Side-chain substitutions in a minibinder against a bacterial lysozyme

An arginine projects from a loop of the target, a bacterial lysozyme, flanked on both sides by leucines. This loop, a nearby tryptophan and several helices make up the site addressed by a helical minibinder of 92 residues. All structures and effects on binding described here come from computation, and none has been measured.

Target sequence: MKSFGSYSYELAMAFVKAEETLRLKAYKCPKGVWTIGWGHTGGVKEGDTCTKAQADAWIRSDLQSAQTALAKYINVSVSESQFIALLSLAYNLGAQGVVDKCPKMLRALNAKDYDGAAEEFLDVTNGGLAGLVARRRREADLMRKC

Starting binder sequence: NSNSNYTPEEFDELASQLKSIRAEITLMMLDFWEKEGNFYDYVPYVEDFAKRIKEIEVSNEELILMKEDLKGMLEAIEKSMKELFKEFQRRQ

Predicted starting complex, target first:
Amino acid sequence: MKSFGSYSYELAMAFVKAEETLRLKAYKCPKGVWTIGWGHTGGVKEGDTCTKAQADAWIRSDLQSAQTALAKYINVSVSESQFIALLSLAYNLGAQGVVDKCPKMLRALNAKDYDGAAEEFLDVTNGGLAGLVARRRREADLMRKC
Amino acid sequence: NSNSNYTPEEFDELASQLKSIRAEITLMMLDFWEKEGNFYDYVPYVEDFAKRIKEIEVSNEELILMKEDLKGMLEAIEKSMKELFKEFQRRQ
């Protein structure tokens, strides 16, 4: 187990890509947000396009930014699996989104209550999207692994 | 680079097949790390993943790129696992 900020975001790359579909043309996600690449949303407009290389650059930059931002709120050491779950959640919600929507999860995690934190992942599915429910369950399973 | 021959449902199904294999590869990698496994016990799984990736026939540009990315990831993970196994043995 190591500090959250000390891991390479590359550890989460395969898991996050397993939760995303590569799109080279902007589309609206189920929440109505313009999305492109491997789930990138920053500054995306209707009609935007990208290359595979640009999609890969965005997911790397977005994971790195999410890790840096979320690390400020994680005061305990985590396992590789827990790191992946937390970063996957932050990629999906944004680091501020985790702080705003998952305060119970963060409190449980910082108390080293990893099972309690895992249960709170399941509650983040408020909004009803079936794909998000399945993703949150997979992330909760990772939180329980050491 | 035709993107037009799949219905949305057909595209989603093929994307899901590629994503499912990526998820399985990720779980194999996590199992290897947790157990500090013997790389050679995982070679049959790596070979099976490579075969399954090859057998998914795709003609859409996005799916072709996803398949190529997945193949590259499997190769990188195999190399990384082999290197880590040498490190595990050295510590014993």
């Amino acid at each position: 187990m190591k500090s959250f900020g000390s891991y390479s975001y590359e550890l989460a790359m395969a898991f996050v890509k397993a939760e995303e579909t590569l799109r080279l043309k902007a589309y609206k996600c189920p929440k109505g947000v313009w999305t492109i690449g491997w789930g990138h949303t920053g500054g995306v407009k209707e009609g935007d396009t990208c290359t595979k290389a640009q999609a890969d650059a965005w997911i790397r930059s977005d994971l790195q930014s999410a890790q840096t931002a979320l690390a400020k709120y994680i005061n305990v050491s985590v396992s590789e699996s827990q790191f992946i779950a937390l970063l996957s959640l932050a990629y999906n919600l944004g680091a501020q989104g985790v702080v705003d929507k998952c305060p119970k999860m963060l409190r449980a995690l910082n108390a080293k209550d990893y099972d309690g934190a895992a249960e709170e992942f399941l509650d983040v599915t408020n909004g009803g999207l079936a794909g998000l429910v399945a993703r949150r369950r997979r992330e909760a399973d990772l939180m329980r692994k050491c | 680079n035709s993107n037009s021959n799949y219905t949305p449902e057909e595209f989603d199904e093929l994307a899901s097949q590629l994503k499912s294999i990526r998820a399985e590869i990720t779980l194999m990698m996590l199992d290897f790390w947790e157990k500090e496994g013997n790389f050679y016990d995982y070679v049959p799984y790596v070979e099976d993943f490579a075969k399954r990736i090859k057998e998914i026939e795709v003609s859409n540009e996005e799916l072709i790129l996803m398949k190529e990315d997945l193949k590259g990831m499997l190769e990188a993970i195999e190399k990384s696992m082999k290197e880590l196994f040498k490190e595990f043995q050295r510590r014993q």

The binder meets the target with two helices. Helix 1 runs from Phe11, against target Thr21 and Arg23, to Trp33, against target Leu11 and Glu80. Helix 3 covers the target loop from Thr21 to Leu24, and its Asp69 forms salt bridges with target Lys17 and Lys52. Each mutant is made from the running best, initially the starting design, and compared with it.

Mutant 1. Glutamine stands in place of Glu62, a helix 3 residue that lies against target Arg23 and Leu24, forming a salt bridge with the first and a hydrogen bond to the backbone of the second. The mutant is predicted to bind far more weakly and is set aside. No reliable complex emerges. Because glutamine is nearly the same size as glutamate, the missing negative charge is the likely cause.

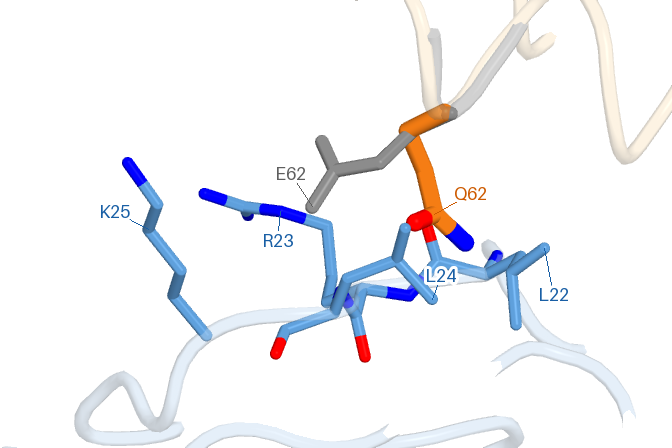
Glutamine in place of Glu62 near target Arg23 and Leu24, with the old side chain gray, the new one orange and target residues blue. The close-ups each come from a single predicted structure, whose polar contacts are dashed; the description keeps to bonds found in a majority of the models.

Mutant 2. This mutant has alanine in place of Leu30, aspartate in place of Glu62 and methionine in place of Leu65. Leu30 touches target Ile84, Glu62 pairs with target Arg23, and Leu65 rests on target Leu22, Leu24 and Lys52. The calculation strongly disfavors the combination and cannot place the binder with confidence. A shorter acid may fail to reach the loop, and alanine offers less hydrophobic surface, but the three effects cannot be separated.

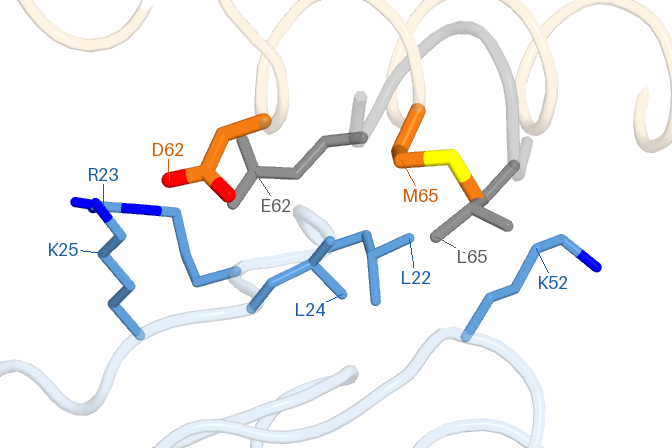
Aspartate in place of Glu62 and methionine in place of Leu65, near target Leu22, Arg23, Leu24 and Lys52.

Mutant 3. Asparagine is put in place of Met66, which reaches from helix 3 to target Thr21, Leu22 and Trp38. The substitution is expected to hurt greatly, and the binder's position becomes uncertain. A short polar amide is probably a poor match for the largely nonpolar patch that methionine covers.

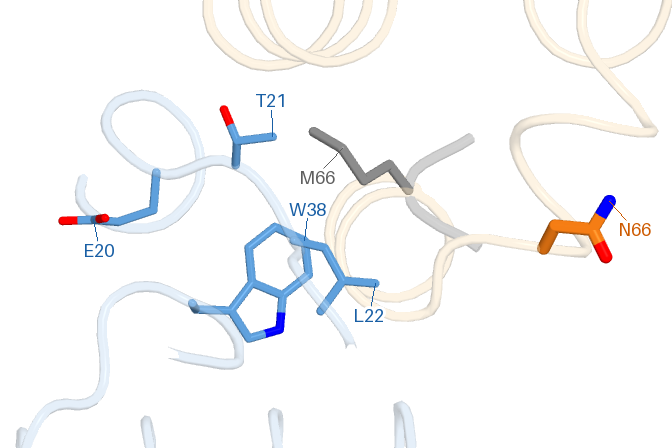
Asparagine in place of Met66, near target Thr21, Leu22 and Trp38.

Mutant 4. Helix 3 receives leucine in place of Glu61, whose only contact is target Leu24. By the score, the mutant is far inferior. The binder sits differently on the target, and Leu61 finds no consistent partner. One leucine beside another would seem compatible, so the contacts do not explain the size of the loss.

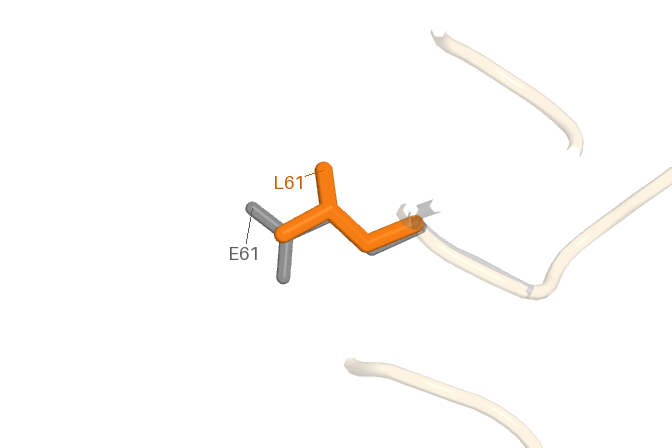
Leucine in place of binder Glu61.

Mutant 5. Glutamate appears in place of Arg22, a helix 1 residue that lies along target Ala14, Lys17 and Ala18, with its positive charge close to that of the lysine. Much weaker binding is predicted. Glu22 retains only the Ala18 contact and forms no salt bridge, while binder Lys19 loses touch with target Glu19. The lost packing may outweigh any relief of repulsion.

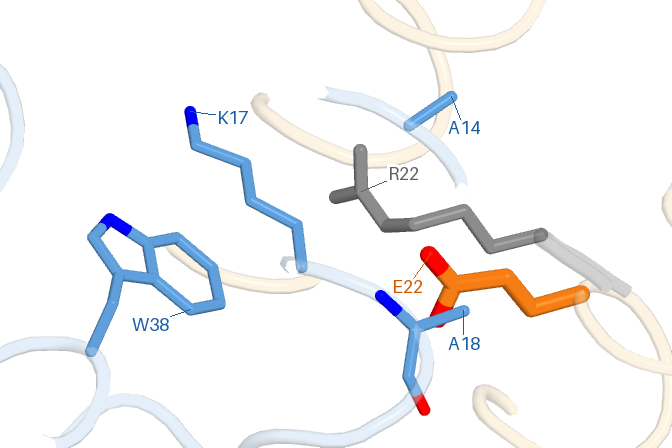
Glutamate in place of Arg22, near target Ala14, Lys17 and Ala18.

Mutant 6. The substitution is lysine in place of Trp33, which leans on target Leu11 and Glu80 from the far end of helix 1. This mutant is predicted to bind far more tightly and becomes the running best. Lys33 gives up Leu11 but stays against Glu80 and forms a salt bridge with it. A complementary charge appears to suit this acidic spot better than a bulky ring.

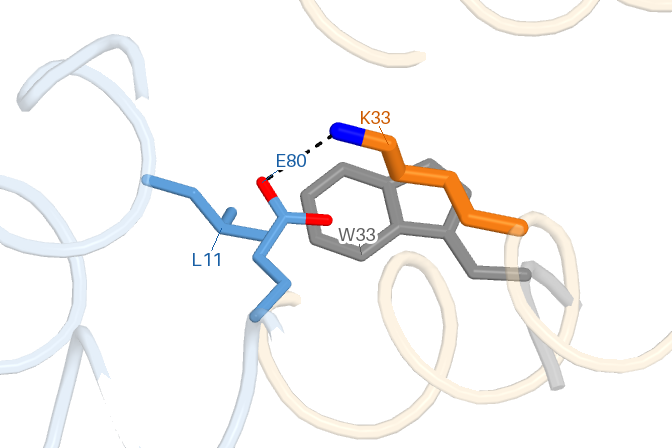
Lysine in place of Trp33, near target Leu11 and Glu80.

Mutant 7. Arginine is put in place of Ala23, which only grazes target Ala18 from helix 1. The score is essentially unchanged, and the substitution is not kept. The new arginine donates a hydrogen bond to the backbone of target Ala18 and lies against target Arg138. Repulsion between the two arginines may offset the added contacts.

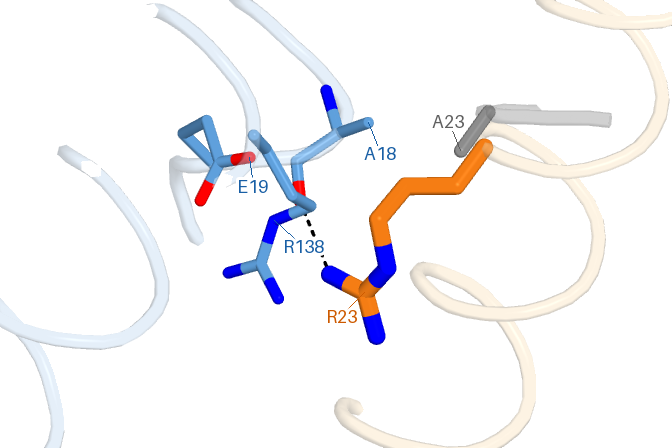
Arginine in place of Ala23, near target Ala18, Glu19 and Arg138.

Mutant 8. Isoleucine in place of Thr26 comes with arginine in place of both Lys51 and Ser80. Of the old residues, only Thr26 consistently touches the target, at Leu11 and Phe15. The calculation shows no real preference, so the running best stands. Ile26 adds target Ala14, and neither arginine finds a partner. Elsewhere, binder Glu62 gains target Leu22, and the charge of binder Arg22 is no longer close to target Lys17. The nonpolar patch seems to accommodate isoleucine, without evident gain in this combination.

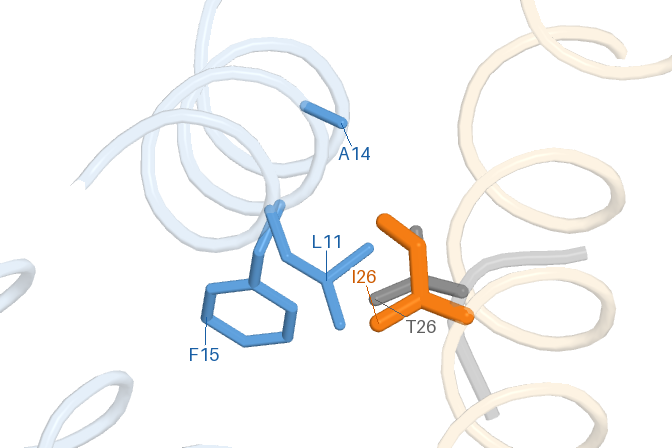
Isoleucine in place of Thr26, near target Leu11, Ala14 and Phe15.

Mutant 9. The binder carries tyrosine in place of Lys19, valine in place of Thr26 and glutamine in place of Met66. Lys19 lies along target Ala18, Glu19 and Glu20 and hydrogen-bonds to Thr21. Binder Thr26 meets target Leu11 and Phe15, and Met66 covers target Thr21, Leu22 and Trp38. Together the substitutions are expected to hurt badly. Tyr19 lies instead against target Lys17, Ala18 and Trp38, Val26 keeps only target Leu11, and Gln66 has no lasting contact. Binder Phe11 also leaves target Thr21. A loosened hold on the loop is a plausible cause, though no single substitution can be blamed.

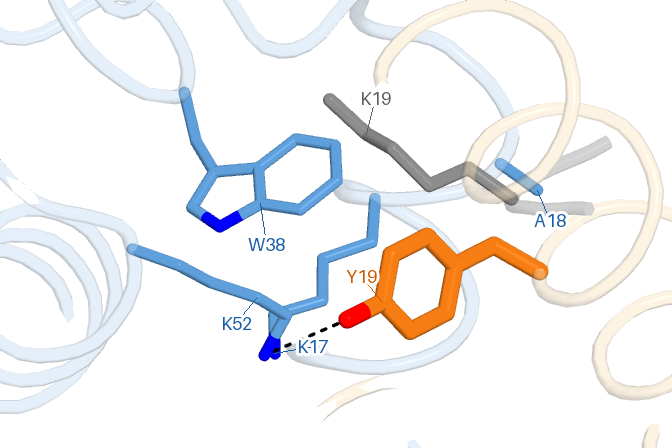
Tyrosine in place of Lys19, with target Lys17, Ala18, Trp38 and Lys52.

Mutant 10. Helix 2 takes glutamate in place of Lys54, which has no regular partner on the target. Predicted binding stays about the same, and lysine is retained. Glu54 also stays clear of the target, which probably explains why the charge reversal matters so little.

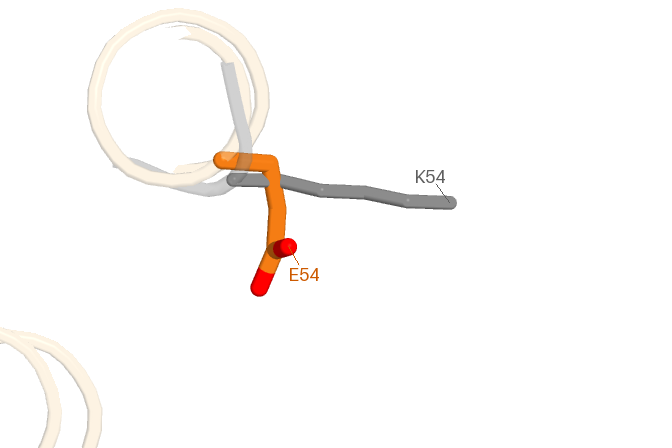
Glutamate in place of binder Lys54.

Mutant 11. Three substitutions fall on helix 1: glutamate in place of Pro8, methionine in place of Arg22 and tyrosine in place of Met29. Pro8 is off the interface, Arg22 touches target Lys17 and Ala18, and Met29 touches target Leu11. The mutant is inferior by the score. Met22 and Tyr29 keep those partners and Glu8 gains none, but binder Asp69 no longer rests against target Lys17. These small differences do not identify a cause.

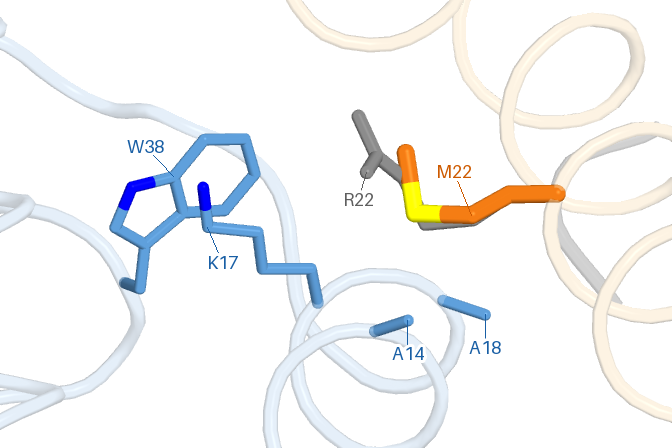
Methionine in place of Arg22, near target Ala14, Lys17, Ala18 and Trp38.

Mutant 12. Methionine in place of Arg22, the neighbor of target Lys17 and Ala18, is now the sole substitution. It is neither favored nor disfavored by the calculation and is not carried forward. Met22 keeps both contacts, suggesting that a long side chain serves here without a positive charge. Binder Asp69 again loses its packing against target Lys17, so the decline in mutant 11 probably involves Glu8, Tyr29 or the combination.

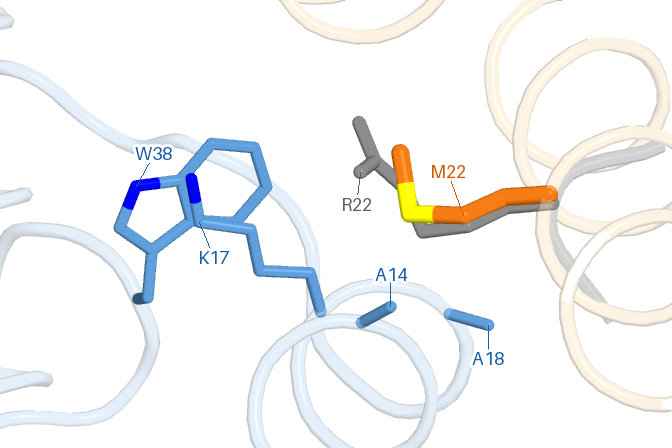
Methionine alone in place of Arg22, near target Lys17 and Ala18.

Mutant 13. This mutant combines glutamate in place of Lys19, methionine in place of Leu30 and phenylalanine in place of Leu65. In the running best, Lys19 spans target Ala18 to Thr21, Leu30 sits among target Leu11, Glu80, Ser81 and Ile84, and Leu65 meets target Leu22 and Lys52. Binding is predicted to be far weaker, with no dependable arrangement of the two chains. The new acid may be repelled by target Glu19 and Glu20, although either leucine replacement could also fit poorly.

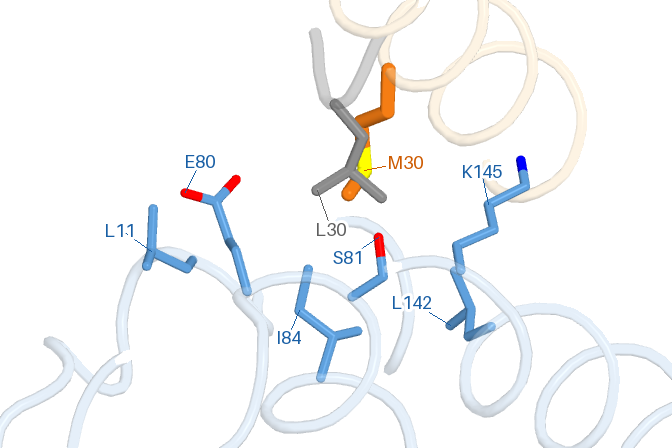
Methionine in place of Leu30, near target Leu11, Glu80, Ser81 and Ile84.

Mutant 14. Arginine stands in place of Glu62, the partner of target Arg23 and the Leu24 backbone. The substitution is heavily disfavored by the calculation, which yields no trustworthy placement of the binder. Arginine would put a positive charge opposite target Arg23. Together with the glutamine mutant, this suggests that the loop requires an acidic partner.

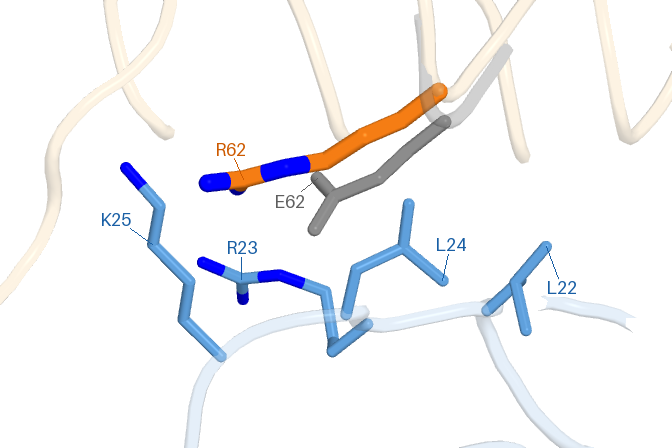
Arginine in place of Glu62, near target Leu22, Arg23, Leu24 and Lys25.

Mutant 15. Helix 1 has tryptophan in place of Arg22, valine in place of Ala23 and tyrosine in place of Lys33. Arg22 lies on target Lys17 and Ala18, Ala23 brushes that same alanine, and Lys33 pairs with target Glu80. The result is far inferior by the score. Trp22 adds target Trp38 and a hydrogen bond to the backbone of target Ala14, and Val23 reaches target Arg138, but Tyr33 scarcely meets Glu80. Binder Lys19 loses target Glu19 and Glu20, and binder Asp69 loses its packing against target Lys17. The missing salt bridge at position 33 probably contributes, though it is not tested separately here.

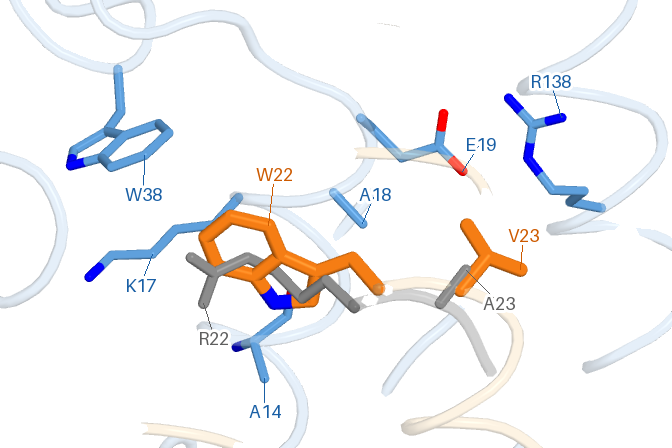
Tryptophan in place of Arg22 and valine in place of Ala23, near target Ala14, Lys17, Ala18, Trp38 and Arg138.

Mutant 16. The substitutions are arginine in place of Ala23, isoleucine in place of Thr26 and phenylalanine in place of Met73. Ala23 just reaches target Ala18, Thr26 touches target Leu11 and Phe15, and Met73, on helix 3, touches target Ala14. The set is expected to help, and all three substitutions enter the running best. Binder Arg23 lies against target Ala18 and Arg138 and hydrogen-bonds to the Ala18 backbone. Ile26 covers target Ala14 and Phe15, while Phe73 spans target Leu11 and Ala14. Binder Lys19 loses target Glu19 and Glu20, and the charge of binder Arg22 moves away from target Lys17. Fuller coverage of the nonpolar patch may explain the gain. The first two substitutions bring no gain in mutants 7 and 8, but Phe73 is not tested alone, so the effect may be a joint one.

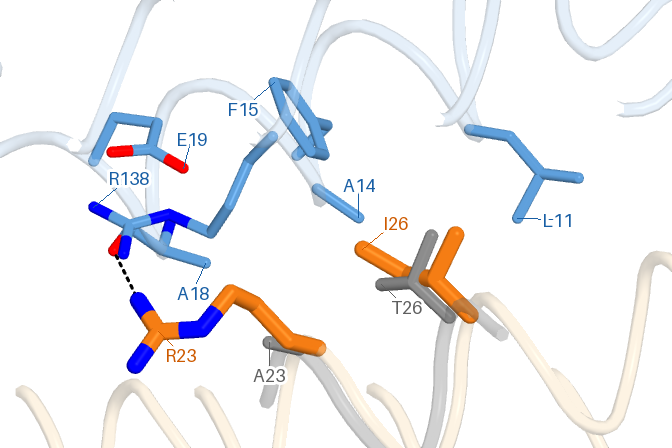
Isoleucine in place of Thr26 and arginine in place of Ala23, near target Ala14, Phe15, Ala18 and Arg138.

Mutant 17. The binder receives glycine in place of Arg22, valine in place of Arg23 and glutamate in place of Leu30. Between them the two arginines contact target Ala14, Lys17, Ala18 and Arg138, while Leu30 lies on target Glu80, Ser81 and Ile84. The calculation disfavors this mutant. Gly22 and Val23 only skim target Ala18. Glu30 hydrogen-bonds to target Ser81 but loses Ile84 and brings its charge close to target Glu80. Reduced packing and repulsion plausibly outweigh the contacts regained by binder Phe11 with target Arg23 and by binder Lys19 with target Glu20.

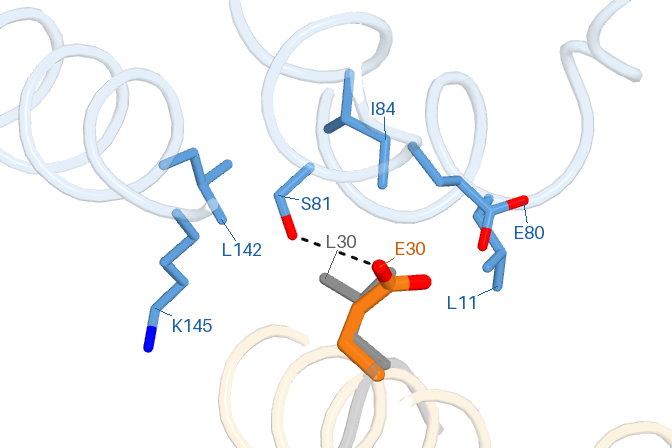
Glutamate in place of Leu30, near target Glu80, Ser81 and Ile84.

Mutant 18. Isoleucine is put in place of Val46, a helix 2 residue outside the interface. It is expected neither to help nor to hurt, and valine stays. Ile46 likewise has no stable target contact, which probably accounts for the result, although binder Leu65 picks up target Leu24.

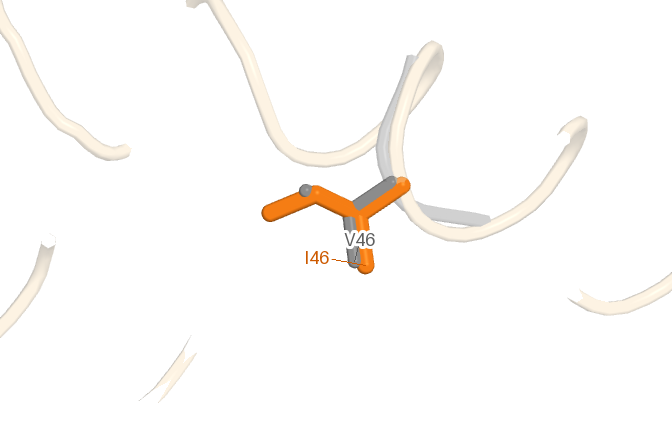
Isoleucine in place of binder Val46.

The best design overall is mutant 16, which differs from the start by Arg23, Ile26, Lys33 and Phe73. It is predicted to bind far more tightly than the starting design, and its interface is modelled with confidence.

Final binder sequence: NSNSNYTPEEFDELASQLKSIRREIILMMLDFKEKEGNFYDYVPYVEDFAKRIKEIEVSNEELILMKEDLKGFLEAIEKSMKELFKEFQRRQ

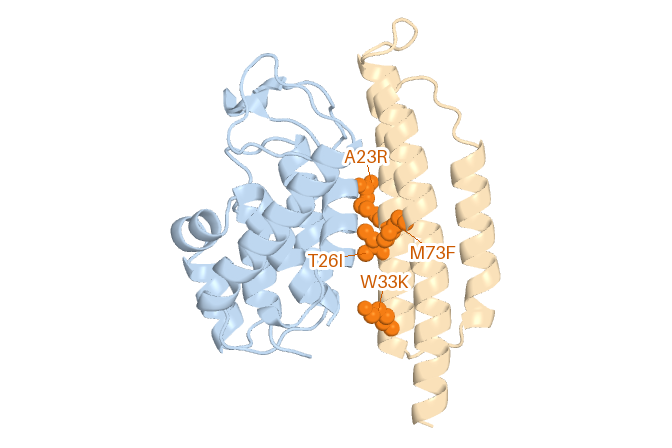
The whole final complex, with the target pale blue, the binder pale orange and the side chains that differ from the start shown as orange spheres.

On binder helix 3, the predictions favor glutamate at 62 to engage target Arg23 and the Leu24 backbone, methionine at 66 against target Leu22 and Trp38, and, for unclear reasons, glutamate at 61. Binder Leu65 adds packing and Asp69 bridges target Lys17 and Lys52, though neither is tested alone. On helix 1, the clearest preference is for lysine at 33, opposite target Glu80. Position 22 accepts a long arginine or methionine along target Lys17 and Ala18.

Evidence from combined substitutions is less direct. It supports hydrophobic side chains at binder positions 26 and 73 over target Leu11, Ala14 and Phe15, accompanied by arginine at 23 near the target Ala18 backbone. It also supports keeping Lys19 by target Thr21 and Leu30 by target Ile84. The helix 2 substitutions tried make little predicted difference. The predictions weigh against neutralizing or reversing the charge at 62, a polar amide at 66, leucine at 61 and an acid at 22, and they prefer lysine to an aromatic ring at 33. More tentatively, they disfavor acids at 19 and 30, where the target presents glutamates of its own.